# Reading the interface between a minibinder and a nucleotidyltransferase domain

The surface this binder covers is a mixture of helices, strands and loops, with aromatic and aliphatic side chains lying among charged ones. It belongs to a nucleotidyltransferase domain-containing protein from the TACK group, and the sequence shown may be just one domain of that protein. The binder is a helical miniprotein of 63 residues.

Target sequence: MRGERYRYYELSGEEREALIEAVRRVLGRDDRILLAVVFGSFVELESFRDIDIAVYAVDMELGEIFELSARLEEEIKVPVDMLPLQELPPSFRHYILVNGLVVLERVAGLYEALISQALDELMVMELAA

Starting binder sequence: MAALFKLWDKVKASGEAENITYEQFREKFREFVSDKSEAEIELAEQKLEPFFEQAIMVYKAQQ

Folding the sequences together gives this model.
Amino acid sequence: MRGERYRYYELSGEEREALIEAVRRVLGRDDRILLAVVFGSFVELESFRDIDIAVYAVDMELGEIFELSARLEEEIKVPVDMLPLQELPPSFRHYILVNGLVVLERVAGLYEALISQALDELMVMELAA
Amino acid sequence: MAALFKLWDKVKASGEAENITYEQFREKFREFVSDKSEAEIELAEQKLEPFFEQAIMVYKAQQ
Repeated sequence: MRGERYRYYELSGEEREALIEAVRRVLGRDDRILLAVVFGSFVELESFRDIDIAVYAVDMELGEIFELSARLEEEIKVPVDMLPLQELPPSFRHYILVNGLVVLERVAGLYEALISQALDELMVMELAA
Repeated sequence: MAALFKLWDKVKASGEAENITYEQFREKFREFVSDKSEAEIELAEQKLEPFFEQAIMVYKAQQ
């Protein structure tokens, strides 16, 4: 079966909403996750092979994020690639925040603050270049 | 998209970050995402070079 085709998802809007609700539910169990943004092919394309999620978390090591990714994947039966938002290069971080779908925000104003931070970092990098 | 970060993390862990060129990173990226669709690869490739340039800048600033 593997040699015949890769798993490829073309889901209806309702099916996509159900997946987002499941993502929100699983990530919502961990109080350390303050913001979660779905991005990449799930948001931007008609079909996708996995769900890319960037998380802003406190007191979580990279290994813990990978464990959370695996647990989420087990629950929704779709591959999940999860990354720490604060460890991304500023243009990538800005891209995700602006073009992604925010599925969890525990702190009012955090989303806007992170966008402003990414823009400030980009400006600093451009001036130093 | 997540693949860019994961690949860079592997490059740092392997000790290659000091000397890796963009072309070498691009080659590694192509192998790393060989199981993704052409559309997914194309989407990530639009961000490949700026990602690498900023990742290198951050890495050097931490040295």

Every complex described here is a computed model, and every outcome is a prediction drawn from such models rather than a measurement. Each mutant is made from, and compared with, the working design, meaning the best binder up to that point. Mutations always refer to the binder.

## The N-terminus and helix 3

What does M1->F + K47->V do to the starting design?

Predicted affinity is lower, so the starting sequence remains the working design. The mutations put a rigid ring in place of the flexible N-terminal methionine and a short, branched side chain in place of a lysine in helix 3. Neither design can be placed reliably on the target, so contacts offer no explanation, and neither mutation can be singled out.

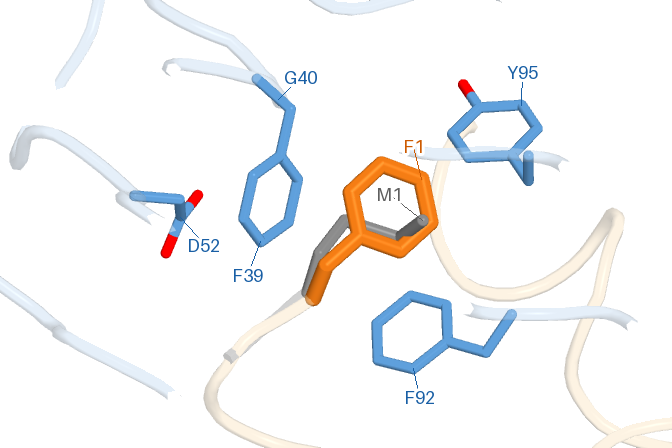
M1->F is shown near target F39, G40, D52, F92 and Y95, with the old side chain in gray, the new one in orange and target residues in blue. These views use one predicted model apiece and draw its polar contacts as dashes; the text goes by what most predictions agree on, which may be fewer bonds.

How does E40->L, in helix 3, fare?

The calculation disfavors it. Leucine replaces a charged hydrogen-bond acceptor with plain hydrocarbon. The binder's position is uncertain both before and after, so the loss cannot be traced to a particular contact.

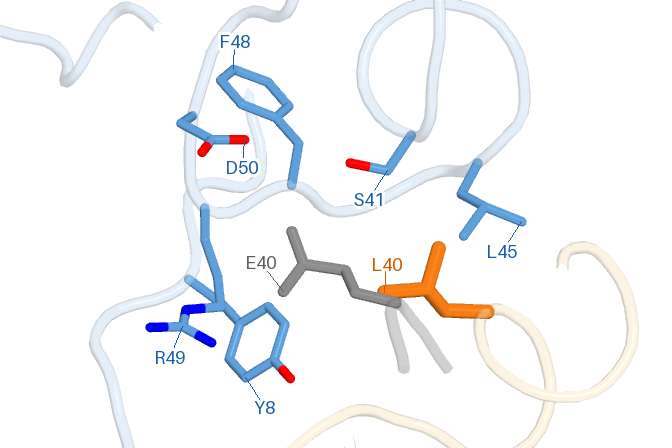
E40->L is shown with target Y8, S41, L45, F48, R49 and D50.

What about a small polar residue at the same position, E40->S?

Predicted affinity is again lower, and E40 stays. There is still no dependable model of the complex. Since both a nonpolar and a small polar replacement lose, glutamate's combination of reach and polarity may be what matters.

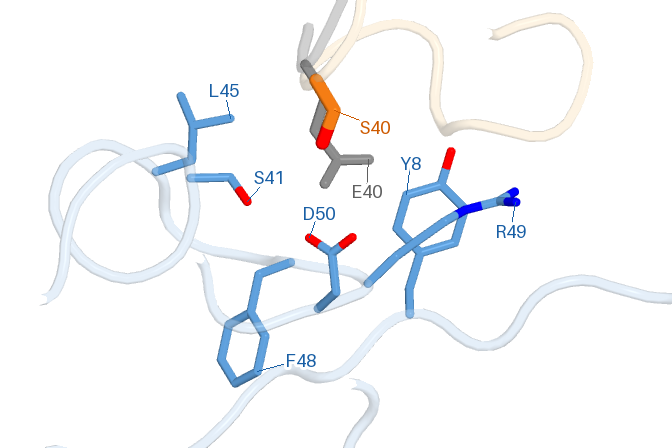
E40->S is shown with target Y8, S41, L45, F48, R49 and D50.

What comes of A3->K + K47->Q?

This mutant is favored by the calculation and becomes the working design. The binder, previously without a settled position, now takes a defined one. Its K3, in helix 1, forms a salt bridge with target D81, while its Q47 rests against target F92 and Y95. A positive charge suits the aspartate, and a neutral amide may be easier than lysine to bury beside the rings. The mutations arrive together, so the credit cannot be divided.

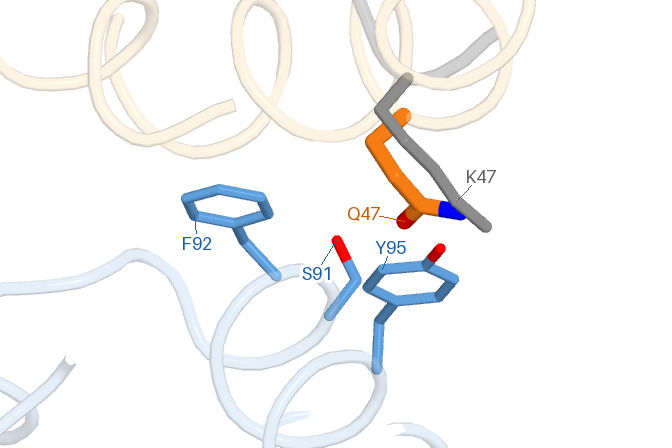
K47->Q is shown beside target S91, F92 and Y95.

## The binder's aromatic residues and loops

How does the design respond to F5->E + F51->Y?

Predicted affinity is far lower, and both phenylalanines stay. In the working design, F5 of helix 1 lies against target L83, P84, E87 and L88, and F51 of helix 3 meets target P89 and F92. The mutant has no reliable placement. A carboxylate is probably ill suited to a largely nonpolar patch that already includes a glutamate, though the added hydroxyl at position 51 could also contribute.

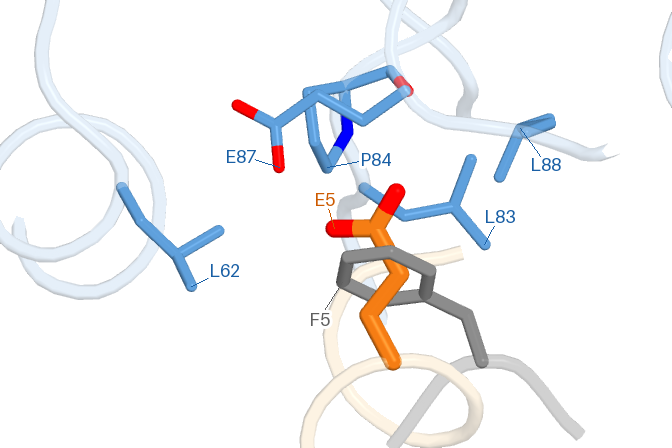
F5->E, laid onto the earlier design's pose, is shown with target L62, L83, P84, E87 and L88.

What happens with K36->Y, in the loop before helix 3?

Predicted affinity is higher, and Y36 is carried forward. The lysine forms a salt bridge with target D50. The tyrosine hydrogen-bonds to that same aspartate and also lies against target R49, while binder A39 gains contact with target L45. A likely reason for the gain is that tyrosine can serve both neighbors, offering a hydrogen bond to the acid and a flat, uncharged surface to the arginine.

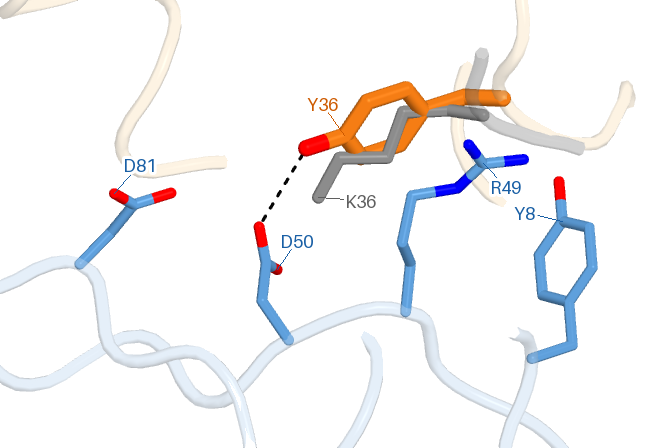
K36->Y is shown with target Y8, R49, D50 and D81.

What is the effect of F5->M?

Predicted affinity is about the same, and the working design keeps F5. Methionine holds on to target L83 and L88 but gives up P84 and E87, and binder Q54 loses contact with target P89. A long, flexible, nonpolar side chain seems able to cover enough of this patch to stand in for the ring.

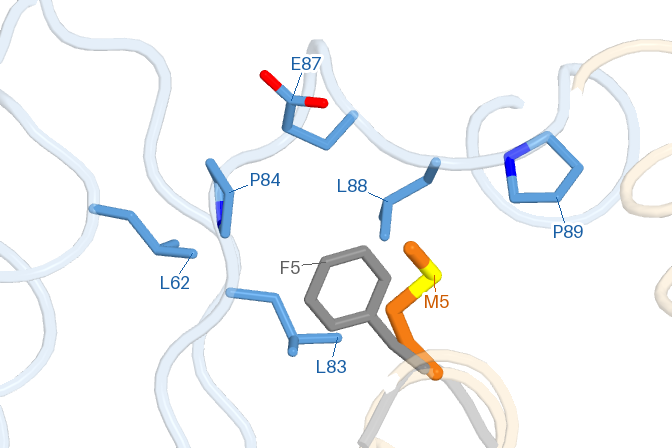
F5->M is shown with target L62, L83, P84, E87, L88 and P89.

How does M1->L compare with the working design?

It is disfavored by the calculation, so M1 remains. Either side chain touches target F39, G40, F92 and Y95, and either residue makes a backbone hydrogen bond to target D52. The differences lie elsewhere: hydrogen bonds disappear between binder A2 and target D52, binder D35 and target Y8, and binder E40 and the backbone of target R49, although E40 gains packing against Y8. The branched leucine may seat the binder a little differently, at a cost to these polar contacts.

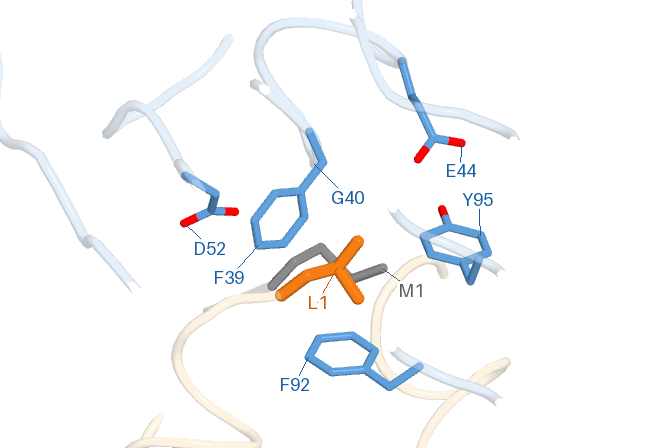
M1->L is shown among target F39, G40, E44, D52, F92 and Y95.

## The target surface around Y8, L45 and R49

What does E40->D + L43->Q do?

Predicted affinity is much lower, and neither mutation is kept. In the working design, E40 hydrogen-bonds to target Y8, S41 and the backbone of R49, and leans on S41 and L45. Binder L43 sits against target G40, E44 and L45. With both changed, the binder's position becomes uncertain. Aspartate may be too short to reach glutamate's partners, and glutamine too polar for leucine's place, but this mutant does not separate the effects.

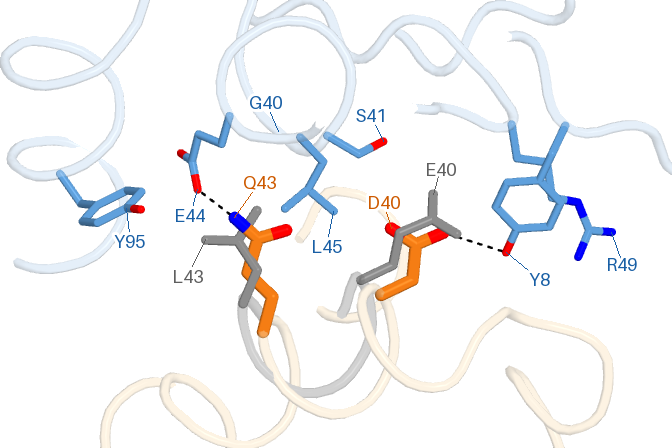
E40->D + L43->Q is shown with target Y8, G40, S41, E44, L45, R49 and Y95.

And L43->K on its own?

The calculation strongly disfavors it, and L43 stays. Leucine's fit against target G40, E44 and L45 gives way to a complex that cannot be modeled with confidence. Although lysine could in principle pair with target E44, the position appears to need nonpolar packing. An acidic neighbor does not necessarily make a good site for a positive charge.

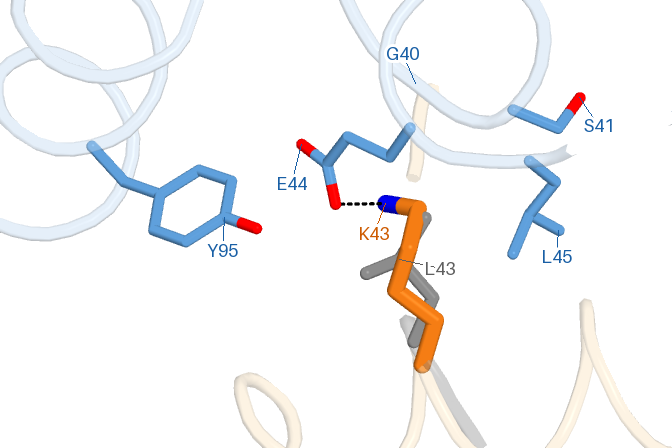
L43->K is shown with target G40, S41, E44, L45 and Y95.

Does lengthening a loop side chain with D35->E make a difference?

Predicted affinity is essentially unchanged, so D35 is retained. The aspartate touches target Y6 and makes backbone hydrogen bonds to target Y8 and R49, of which glutamate keeps only the bond to Y8. Nearby, binder Y36 gains packing against target D50, while binder A39 parts from target L45. These shifts may offset one another, or may simply matter little.

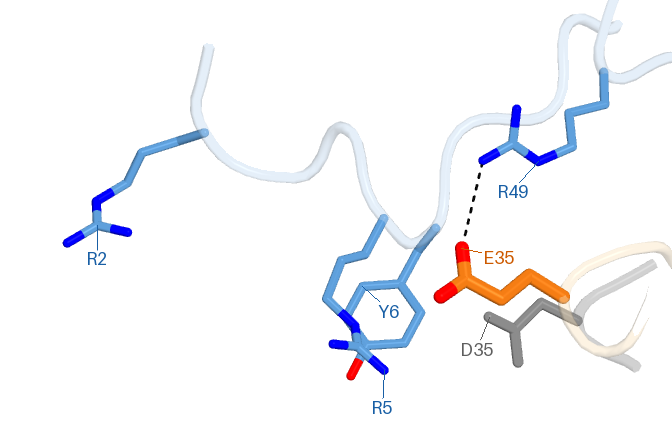
D35->E is shown with target R2, R5, Y6 and R49.

## The target surface around P89, F92 and M125

What follows from V58->I, near the end of helix 3?

The mutant is favored by the calculation, and I58 joins the working design. Valine only grazes target M125, whereas isoleucine settles against both M125 and P89. The extra carbon probably closes a small gap between nonpolar surfaces.

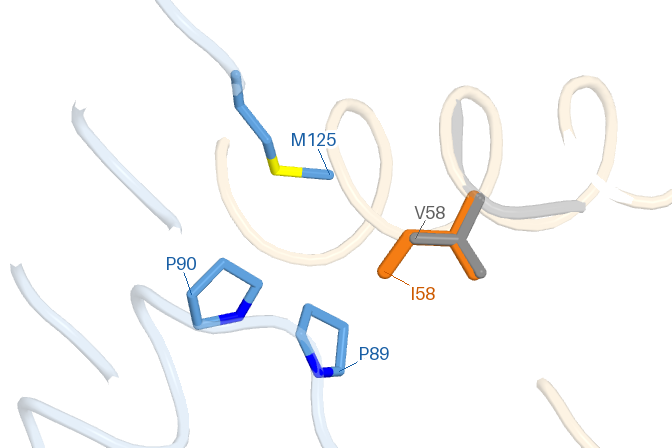
V58->I is shown with target P89, P90 and M125.

How does Q47->F fare?

Predicted affinity is lower, and Q47 is kept. Phenylalanine contacts target F92 and Y95 just as glutamine does, so it adds no new partner, and binder I58 loses its contact with target P89. The bulkier ring may nudge helix 3 out of position. Aromatic residues on the target do not automatically call for another on the binder.

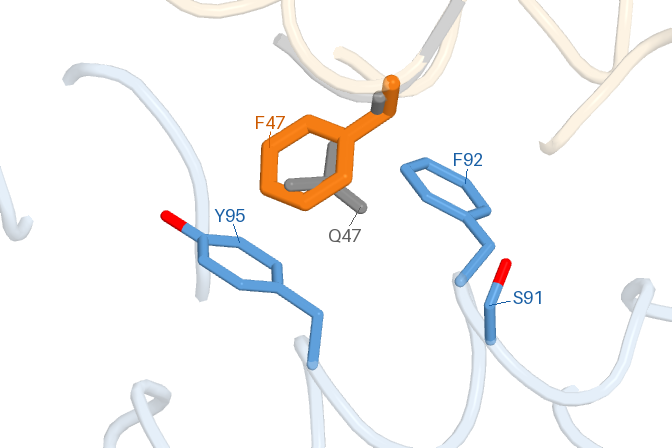
Q47->F is shown beside target S91, F92 and Y95.

What is the result of M1->H + L4->Y?

The pair is strongly disfavored by the calculation and is not carried forward. Histidine still touches target F39 and G40, but lacks methionine's contacts with F92 and Y95 and its backbone hydrogen bond to D52. In helix 1, tyrosine meets target F92 as leucine does. Binder A2 also loses its packing against target D52, binder K6 its packing against target D81, and binder D35 its backbone hydrogen bond to target Y8. The pattern suggests that histidine fills the N-terminal site poorly, though the larger residue at position 4 may share the blame.

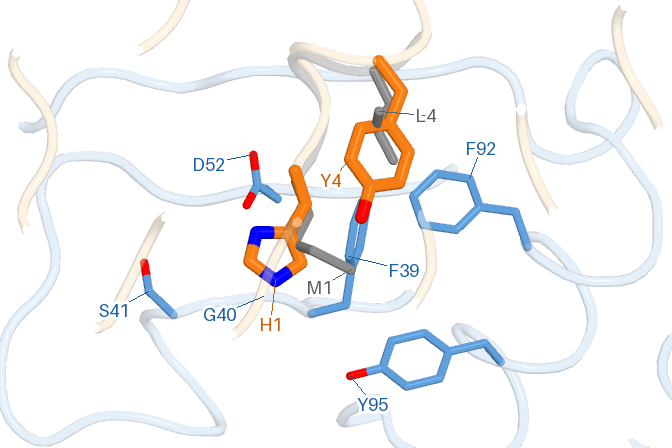
M1->H + L4->Y is shown with target F39, G40, S41, D52, F92 and Y95.

What happens when position 58 grows further, with I58->W?

Predicted affinity is far lower, so I58 remains. Isoleucine lies against target P89 and M125, while tryptophan leaves M125 and spreads over E87, L88 and P89. Other contacts vanish as well: binder A39 with target L45, binder Q47 with target F92, and binder Q54 with target P90. The large ring seems to displace helix 3. Taken together, valine, isoleucine and tryptophan suggest a space that rewards only a modest increase in size.

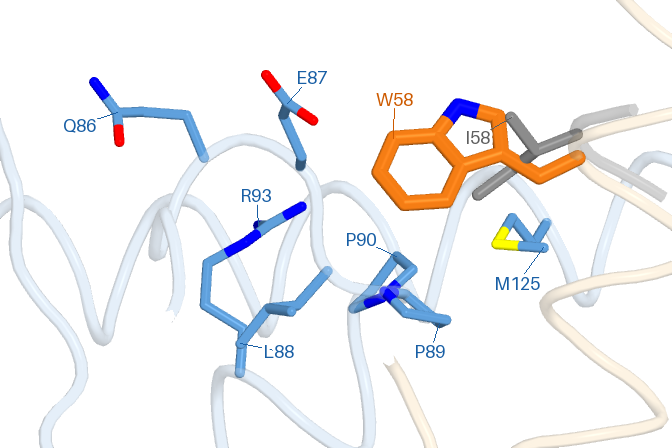
I58->W is shown with target E87, L88, P89, P90, R93 and M125.

## Helix 1 and the target surface around L62 and L83

What does D9->L do in helix 1?

Predicted affinity is higher, and the mutant becomes the working design. Aspartate makes only glancing contact with target L62, whereas leucine nestles against both L62 and F66. Binder K6 also shifts its packing from target D81 to F66. The gain plausibly comes from covering a hydrophobic patch with a matching side chain in place of a charge that prefers water.

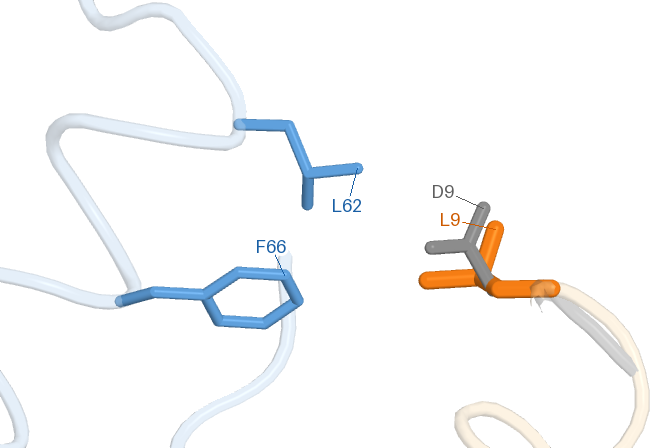
D9->L is shown with target L62 and F66.

How does the design take F5->R?

The calculation disfavors it by a wide margin, and F5 stays. Phenylalanine covers target L83, P84, E87 and L88, but with arginine the binder has no dependable position. Any attraction to target E87 apparently fails to repay the cost of bringing a charge against the leucines and proline.

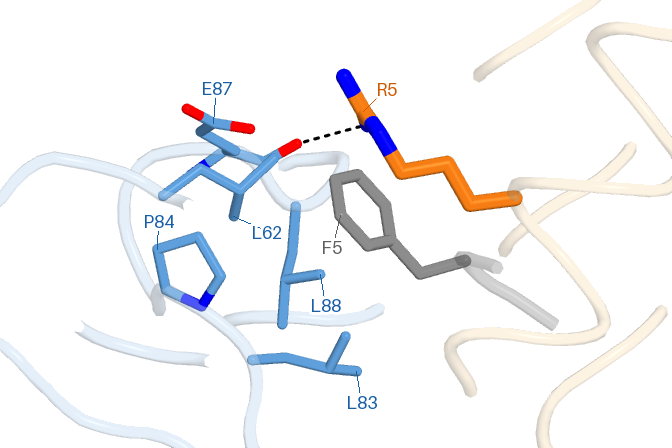
F5->R is shown with target L62, L83, P84, E87 and L88.

And what of F5->L?

Predicted affinity is much lower, leaving the working design as it is. Leucine keeps target L83 and L88 but loses P84 and E87. Binder L9 also comes away from target L62 and F66, although binder Q54 gains contact with target P89. Methionine gives up the same contacts at position 5 without a clear penalty, so those losses alone do not explain the result. Leucine's shorter, branched shape may shift helix 1 and pull L9 off its patch, but the comparison is imperfect because the methionine mutant has D9.

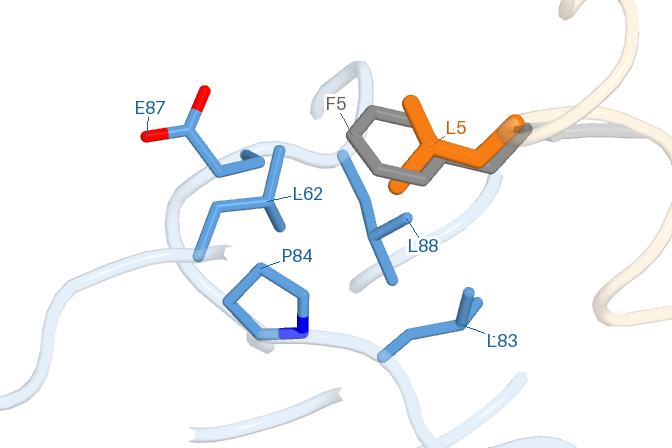
F5->L is shown with target L62, L83, P84, E87 and L88.

## The whole interface

Which design comes out best?

It is the one carrying A3->K + D9->L + K36->Y + K47->Q + V58->I. Its predicted affinity is far higher than that of the starting design, and its interface is modeled with confidence.

Final binder sequence: MAKLFKLWLKVKASGEAENITYEQFREKFREFVSDYSEAEIELAEQQLEPFFEQAIMIYKAQQ

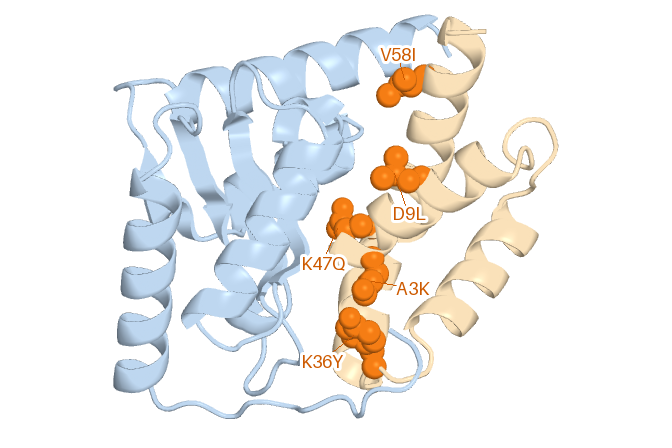
The whole final complex is shown with the target in pale blue, the binder in pale orange and the side chains that differ from the start as orange spheres.

What does this target want from a binder?

The predictions favor nonpolar side chains closely matched in shape to their sites. At the binder's N-terminal end, that means methionine at position 1 against target F39, G40, F92 and Y95, phenylalanine at position 5 over target L83, P84, E87 and L88, and leucine at position 9 on target L62 and F66. Methionine is the only replacement tried at position 5 that holds level. Along helix 3, the preferred residues are leucine at position 43 beside target G40, E44 and L45, and isoleucine at position 58, whose contact in the final model is target M125. Binder L4, F51, Q54 and M57 extend the interface over the target's P89 to F92 stretch and M125, though none is varied alone.

Around these, the predictions favor polar residues that can reach specific partners: glutamate at position 40 for target Y8, S41 and the R49 backbone, and tyrosine at position 36 for target R49 and D50. Lysine at position 3, which joins binder K6 in pairing with target D81, and glutamine at position 47, against target F92 and Y95, are favored as a pair.

The calculation argues against charge at binder positions 5 and 43, aspartate at position 9, and bulky rings at positions 47 and 58. It also warns against treating hydrophobic residues as interchangeable, since leucine raises predicted affinity at position 9 but lowers it at positions 1 and 5.